# Side-chain swaps in a nanobody against a SpoIIAA-like protein

The target was the SpoIIAA-like protein from Pontibacter: MILLQNSILRLEYNPATDILQVRYPDLQRYHLSEIRHSLQIMVETIRNYDVRKLMLDARTTSIEIEEEENRQLTLELAGMLSKTRLTKVARVQPSDPEKESRAQRNIEAARKAGILNYEVGTFTTPEEALIWLKA

The starting nanobody was: QVQLQESGGGLVQAGGSLRLSCAASGSVSSAYVMGWYRQAPGKQRELVAAIYSSGMTLYANSVKGRFTISRDNAANTVYLQMNSLKPEDTAVYYCNVLLLSDDDDVGLYWGQGTQVTVSS

A model of the two together, with the target as the first chain:
């Protein structure tokens, strides 16, 4: 069932599994404020529907912002998600060792800061992520 | 190396206000997140409020509407305005900074803490 759809986000929720699936938006600097606002709406929707499990699918996401700005956005999103009742967040991304290394550093920074109160998993396919989310 | 200095703690009656400040000094390239945490005797350290360089804020549910976090990015200083204080706000308050180190790693730095005591 679609909880929200606009030019930036499409929120697909399955009540039977309590899993929300979202394609992570393209990150373009000239739209970054709109992207941040859309992510805030996503987090409010997660809280309002009491969603416990989230899949963020970045397999087709283009990143056209600087690494520092992306790290800041990642930390902001992690903090916003900590104010929900999420227990698991699965990240699905292409197999790219450099991007995986940067993503792992960003996740570790959020963990060190005490922001993460949910489990984070990283996968290359949605099928693997779904299995992990359902466990 | 980054050093953090908290100030503004003290003794205040319930219903009163305090303003905490934390200044970061040293080799600081950027601060992604600056925050306030507190630890009461026998309890774990908990997040009170955090502020990002973008201006985004987070608050613990127990302080929302009473506390306001703000930052001066040019001075690498974070503030916590604490209004309508309650005895349960009594704790040592610590600031921290999450920033990019010289080797492109994210570093977490803590202050030494400032005591806040709220009497009934």
């Amino acid at each position: 069932m679609i909880l929200l759809q606009n030019s930036i986000l499409r929120l697909e929720y399955n009540p039977a599994t309590d899993i929300l699936q979202v394609r992570y938006p393209d990150l373009q600097r000239y739209h970054l404020s709109e992207i941040r606002h859309s992510l805030q709406i996503m987090v409010e929707t997660i809280r309002n529907y009491d969603v416990r499990k989230l899949m963020l699918d970045a397999r087709t996401t283009s990143i056209e912002i600087e690494e520092e700005e992306n790290r800041q956005l990642t930390l902001e999103l992690a903090g916003m998600l900590s104010k929900t009742r999420l227990t698991k967040v699965a990240r699905v991304q292409p197999s790219d060792p450099e991007k995986e290394s940067r993503a792992q550093r960003n996740i570790e920074a959020a963990r060190k800061a005490g922001i993460l109160n949910y489990e984070v998993g990283t996968f290359t396919t949605p099928e693997e992520a779904l299995i992990w989310l359902k466990a | 190396q980054v050093q953090l200095q908290e100030s503004g703690g003290g003794l205040v009656q319930a219903g009163g206000s305090l303003r905490l400040s934390c200044a970061a000094s040293g080799s600081v390239s950027s601060a992604y997140v600056m925050g306030w945490y507190r630890q009461a005797p026998g309890k774990q350290r908990e997040l009170v409020a955090a502020i990002y360089s973008s201006g985004m804020t987070l608050y613990a549910n127990s302080v929302k509407g009473r506390f306001t976090i703000s930052r001066d990015n040019a001075a690498n200083t974070v503030y916590l305005q604490m209004n309508s204080l309650k005895p349960e706000d009594t704790a040592v308050y610590y600031c921290n900074v999450l920033l990019l180190s010289d080797d492109d790693d994210v570093g977490l730095y803590w202050g030494q803490g400032t005591q806040v005591t709220v009497s009934s």

All structures and effects on binding described here were computed, and none was measured experimentally.

1. With p.Met56Arg, the binder was predicted to hold the target far less tightly than the starting design. Met56, in CDR2, had rested against the target's Glu76 and Met80. Arginine might have paired with that glutamate, but the variant could not be placed reliably, perhaps because a charge suited the neighboring methionine poorly. The starting design remained the current lead.

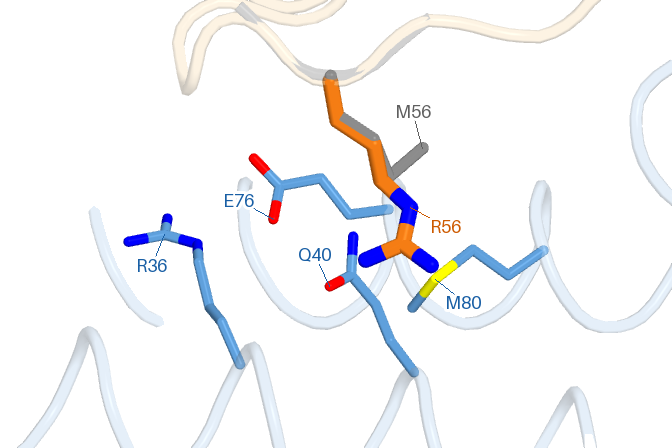
The p.Met56Arg swap overlaid on the earlier pose near target Glu76 and Met80, with the old side chain gray, the new one orange and target residues blue. Dashes in these pictures mark polar contacts in a single prediction; a bond that most other predictions lack is treated as absent in the text.

2. Introduced into the current lead, p.Leu58His/p.Leu98Ile/p.Leu108Arg greatly loosened predicted binding. Leu58 in CDR2 had covered target Gly79, while in CDR3 Leu98 had met target Leu75, and Leu108 target Lys112 and Ala113. No dependable complex emerged. Polar replacements may have spoiled these largely nonpolar contacts, but no single swap could be blamed.

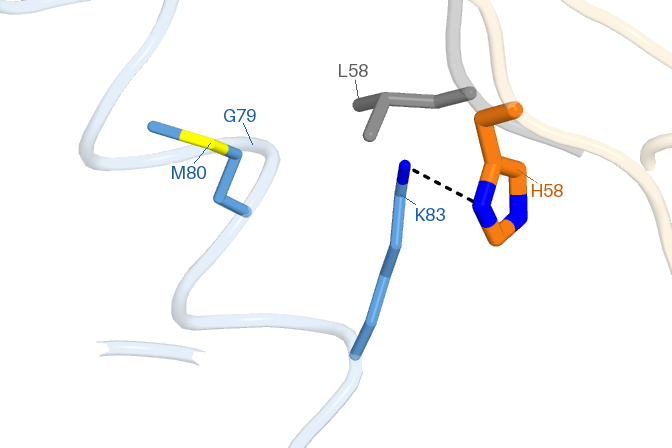
The p.Leu58His swap beside target Gly79, Met80 and Lys83.

3. Modeled binding after p.Ser30Asp/p.Ser54Gly/p.Leu58Gln was sharply reduced. Ser30 in CDR1 and Ser54 in CDR2 had formed hydrogen bonds to target Glu68 and Glu76, respectively. Aspartate could have repelled the first glutamate, glycine had no hydroxyl for the second, and glutamine made the binder's contact with target Gly79 more polar. Without a trustworthy binding position, these explanations remained conjecture.

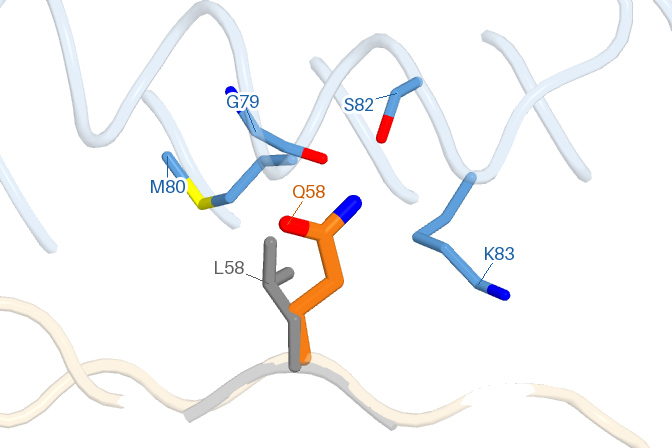
The p.Leu58Gln swap overlaid on the earlier pose near target Gly79, Met80 and Lys83.

4. Variant p.Tyr52His behaved in the predictions as a severely compromised binder. Tyr52 in CDR2 had lain against target Leu75 and Glu76 and hydrogen-bonded to the backbone of that leucine. The variant found no convincing fit, suggesting that the smaller, more polar histidine ring could not cover this patch adequately.

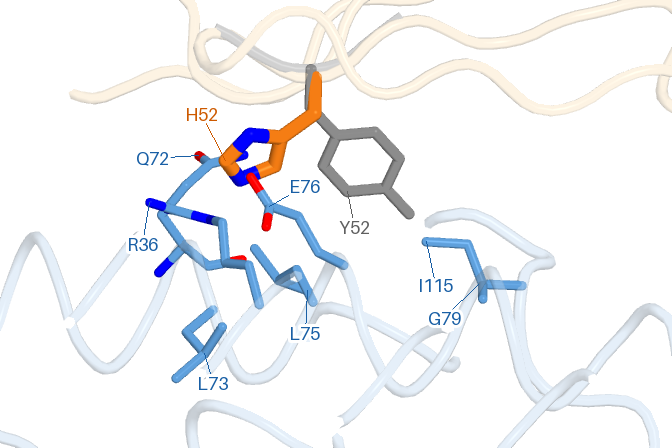
The p.Tyr52His swap overlaid on the earlier pose near target Gln72, Leu75 and Glu76.

5. For p.Tyr32Asp/p.Tyr52Phe/p.Asp104Gly, the computed consequence was improved binding. Tyr32 in CDR1 had touched target Glu68, Arg71, Gln72 and Leu75, with a hydrogen bond to the arginine; aspartate replaced all this with a salt bridge to Arg71. The binder's Phe52 kept the ring contacts but lost the hydrogen bond. In CDR3, Asp104 had paired with target Arg71 while sitting near the like-charged Glu67, whereas glycine made a backbone hydrogen bond to target Arg105.

Elsewhere, binder Val33 reached target Leu75, and binder Leu100 gained contact with target Asn106 and a backbone hydrogen bond to Arg71. Relocating a negative charge plausibly helped, although this variant alone could not apportion credit. It became the current lead.

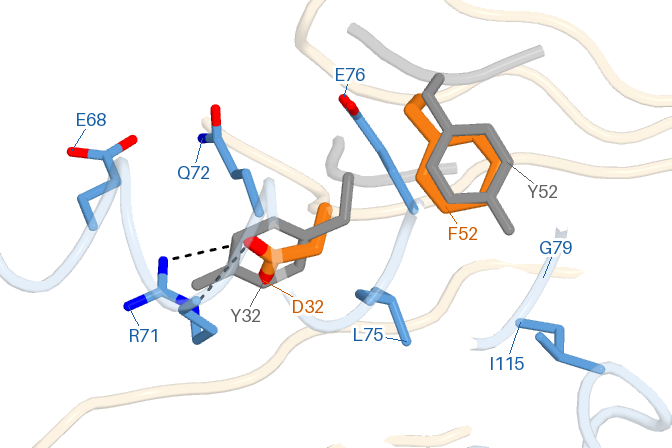
The p.Tyr32Asp/p.Tyr52Phe swaps with target Glu68, Arg71, Gln72, Leu75 and Glu76.

6. The p.Met56His/p.Tyr59Trp/p.Gly104Glu variant was expected to bind less tightly than the current lead. Histidine kept contact with target Met80 but lost Glu76, and tryptophan in CDR2 only grazed target Lys83, as tyrosine had. Glutamate gave up the backbone hydrogen bond to target Arg105, while binder Val106 lost target Arg105 and Ala109. CDR3 may have needed glycine's flexibility, though the swaps were not separated. All three were dropped.

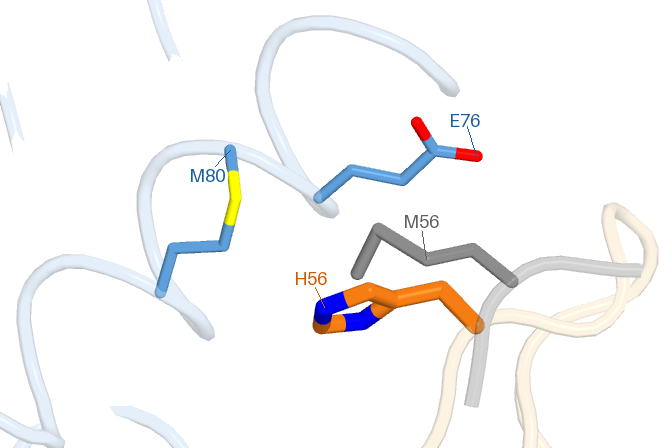
The p.Met56His swap with target Glu76 and Met80.

7. With p.Leu100Val, the modeled binder appeared to bind about as tightly as before. Leu100 in CDR3 had touched target Arg71, Leu75 and Asn106; the shorter valine reached only Arg71, without the backbone hydrogen bond. Binder Asp102 lost its salt bridge to target Arg71 but also escaped the like-charged Glu67, so losses and relief may have balanced. Leucine stayed.

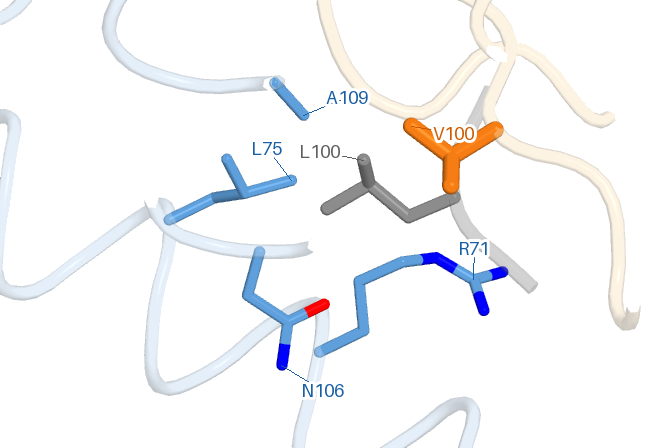
The p.Leu100Val swap with target Arg71, Leu75 and Asn106.

8. Built into the current lead, p.Val106Ile roughly preserved predicted binding. Both side chains at this CDR3 position leaned on target Arg105 and Ala109, so the extra carbon found no new partner. Valine was retained.

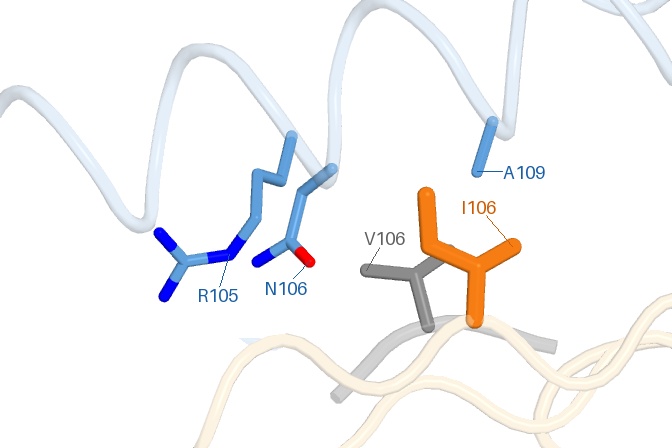
The p.Val106Ile swap with target Arg105, Asn106 and Ala109.

9. Computed binding after the reversion p.Asp32Tyr was reduced. Tyrosine again spread over target Glu68, Arg71, Gln72 and Leu75, and CDR2 gained contacts with target Gly79, Lys83 and Ile115. However, the salt bridge disappeared, along with the links from binder Val33, Met56 and the Leu100 backbone to target Leu75, Glu76 and Arg71, respectively. This single swap suggested that a small acidic residue suited the site better than a broad ring, and aspartate stayed.

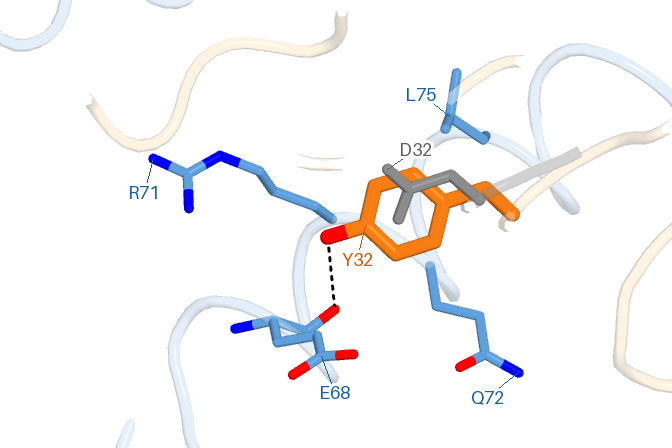
The p.Asp32Tyr swap with target Glu68, Arg71, Gln72 and Leu75.

10. Variant p.Leu99Arg behaved as an improved binder in the predictions. Neither residue at this CDR3 position touched the target consistently. Binder Leu98 gained contact with target Ala110, while binder Leu100 lost its hydrogen bond to target Arg71, and binder Asp102 and Val106 stopped resting on target Glu67 and Arg105, respectively. These contacts did not clearly explain the gain. The variant became the current lead.

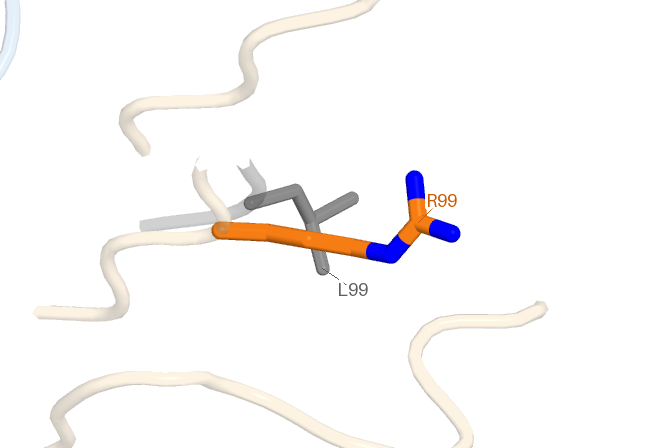
The p.Leu99Arg swap, with no target residue near enough to be drawn.

11. When p.Leu100Val was repeated in this new background, predicted binding worsened. Valine touched target Arg71 and made a backbone hydrogen bond to it, but again fell short of Leu75 and Asn106. Binder Leu98 also lost target Ala110, and separating binder Asp102 from target Glu67 apparently did not compensate. A previously neutral swap had become costly, so leucine stayed.

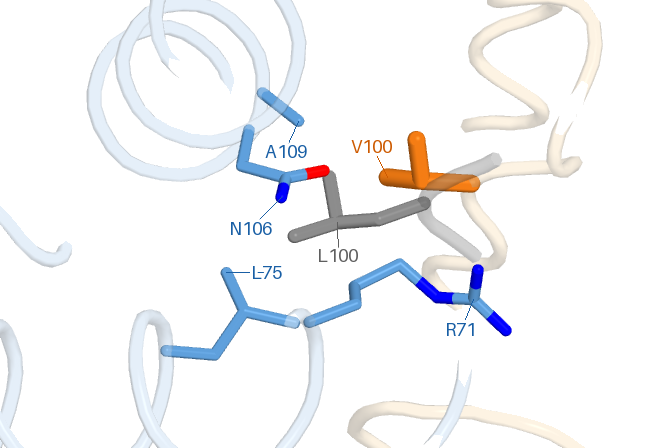
The p.Leu100Val swap with target Arg71, Leu75, Asn106 and Ala109.

12. The p.Asp32Tyr/p.Leu58Lys/p.Val106Ile variant was expected to bind far less tightly than the current lead. In that lead, binder Asp32 only brushed target Arg71, Gln72 and Leu75, while binder Leu58 and Val106 met target Gly79 and Ala109, respectively. The new complex was too uncertain to supply contacts. Every polar replacement of binder Leu58 had now fared badly, but always alongside other swaps.

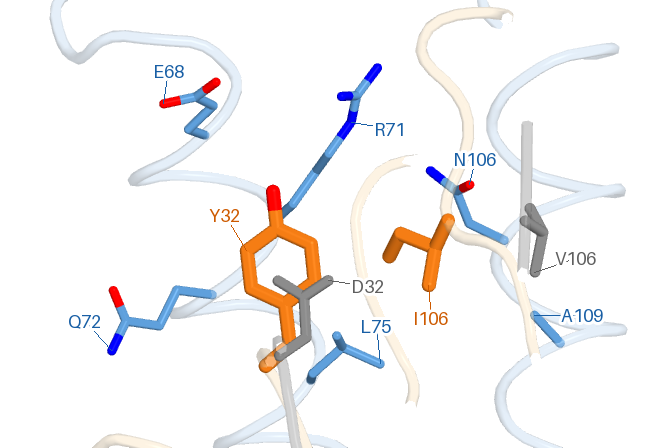
The p.Asp32Tyr/p.Val106Ile swaps with target Arg71, Leu75, Asn106 and Ala109.

13. With p.Val106Ile alone, the binder was predicted to bind less tightly. Isoleucine kept target Ala109 and added both packing and a backbone hydrogen bond to target Asn106, yet binder Leu98 again lost target Ala110. The extra bulk, tolerated earlier, may have shifted a loop that now carried Arg99. The swap was discarded.

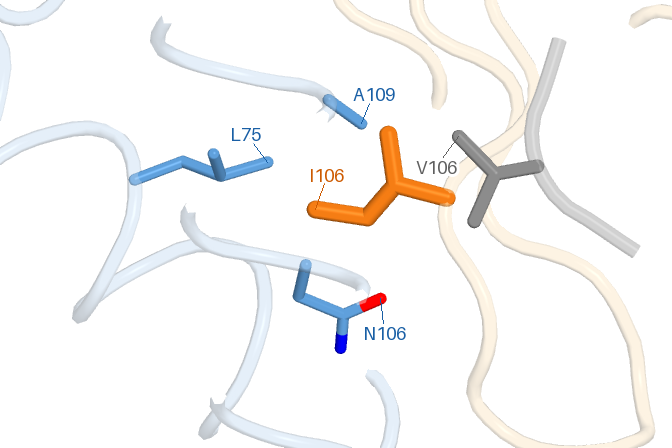
The p.Val106Ile swap with target Leu75, Asn106 and Ala109.

14. Engineered into the current lead, p.Phe52Trp/p.Asn96Val/p.Leu98Tyr greatly loosened modeled binding. Binder Phe52 had covered target Leu75 and Glu76. In CDR3, Asn96 had skimmed target Ala113, and Leu98 had nestled against target Leu75, Ala109 and Ala110. Two larger aromatic side chains might have crowded the target's Leu75, but no reliable arrangement was available to check this. The lead was unchanged.

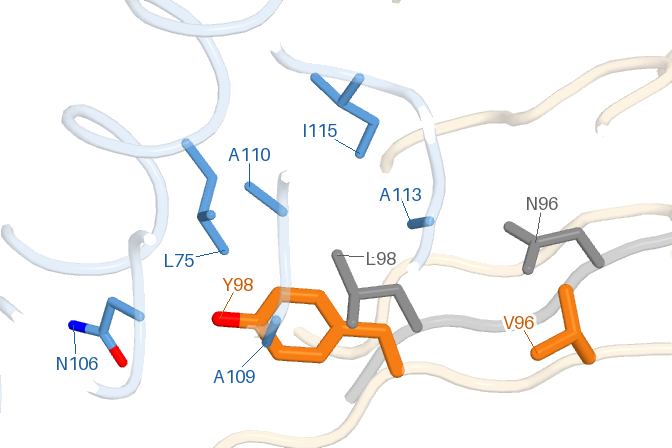
The p.Asn96Val/p.Leu98Tyr swaps with target Leu75, Ala109, Ala110 and Ala113.

15. Predicted binding after p.Phe52Tyr was greatly improved. Both rings lay against target Leu75 and Glu76, and the starting tyrosine's hydrogen bond did not reappear. Instead, binder Asn96 gained a hydrogen bond to the backbone of target Ala113, while binder Val33 lost target Ile115. The hydroxyl may have adjusted how the binder sat, though the contacts hardly explained so large a gain. This reversion was kept, showing that a successful combination could contain a swap worth undoing.

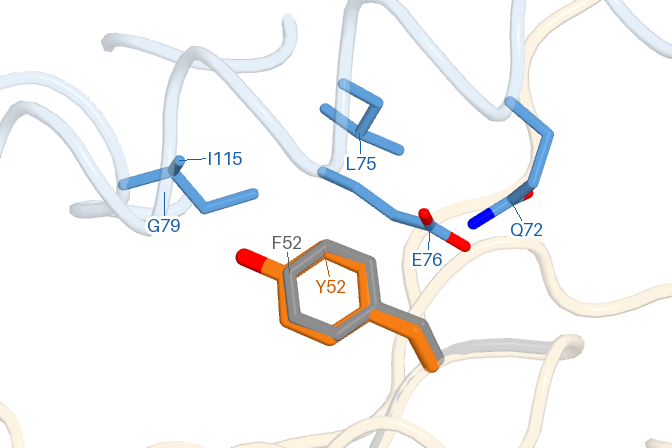
The p.Phe52Tyr swap with target Leu75, Glu76 and Ile115.

Variant 15 was the best design overall. It carried p.Tyr32Asp/p.Leu99Arg/p.Asp104Gly relative to the start and was predicted to bind far better.

Its sequence was: QVQLQESGGGLVQAGGSLRLSCAASGSVSSADVMGWYRQAPGKQRELVAAIYSSGMTLYANSVKGRFTISRDNAANTVYLQMNSLKPEDTAVYYCNVLRLSDDGDVGLYWGQGTQVTVSS

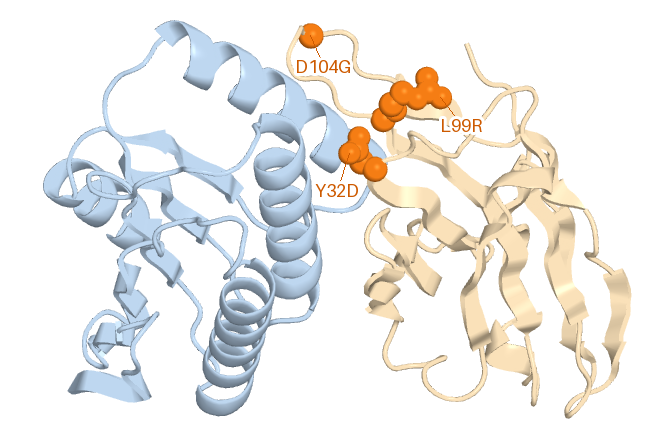
The whole final complex, with the target pale blue, the binder pale orange and the side chains that differ from the start as orange spheres.

Against this target, the predictions favored a mostly nonpolar contact surface supported by well-placed polar groups. At binder position 52, over target Leu75 and Glu76, tyrosine did much better than phenylalanine or histidine. Binder Met56 and Leu58 covered the area around target Met80, while binder Leu98, Leu100, Val106 and Leu108 supplied aliphatic contacts to target Leu75, Ala109 and Ala113. Around them, binder Asp32 and Asp102 paired with target Arg71, binder Ser53 and Ser54 hydrogen-bonded to target Gln72 and Glu76, and binder Tyr37 and Asn96 to the backbone of target Ala113. Arginine was favored at binder position 99 despite making no steady contact, as was glycine at 104, though only in combination.

In the binder, the predictions argued against arginine at 56, tyrosine in place of Asp32 and, once Arg99 was present, shortening Leu100 or enlarging Val106. Less certainly, because those swaps came in groups, they also disfavored polar residues at 58 and 108 and bulkier rings at 52 and 98.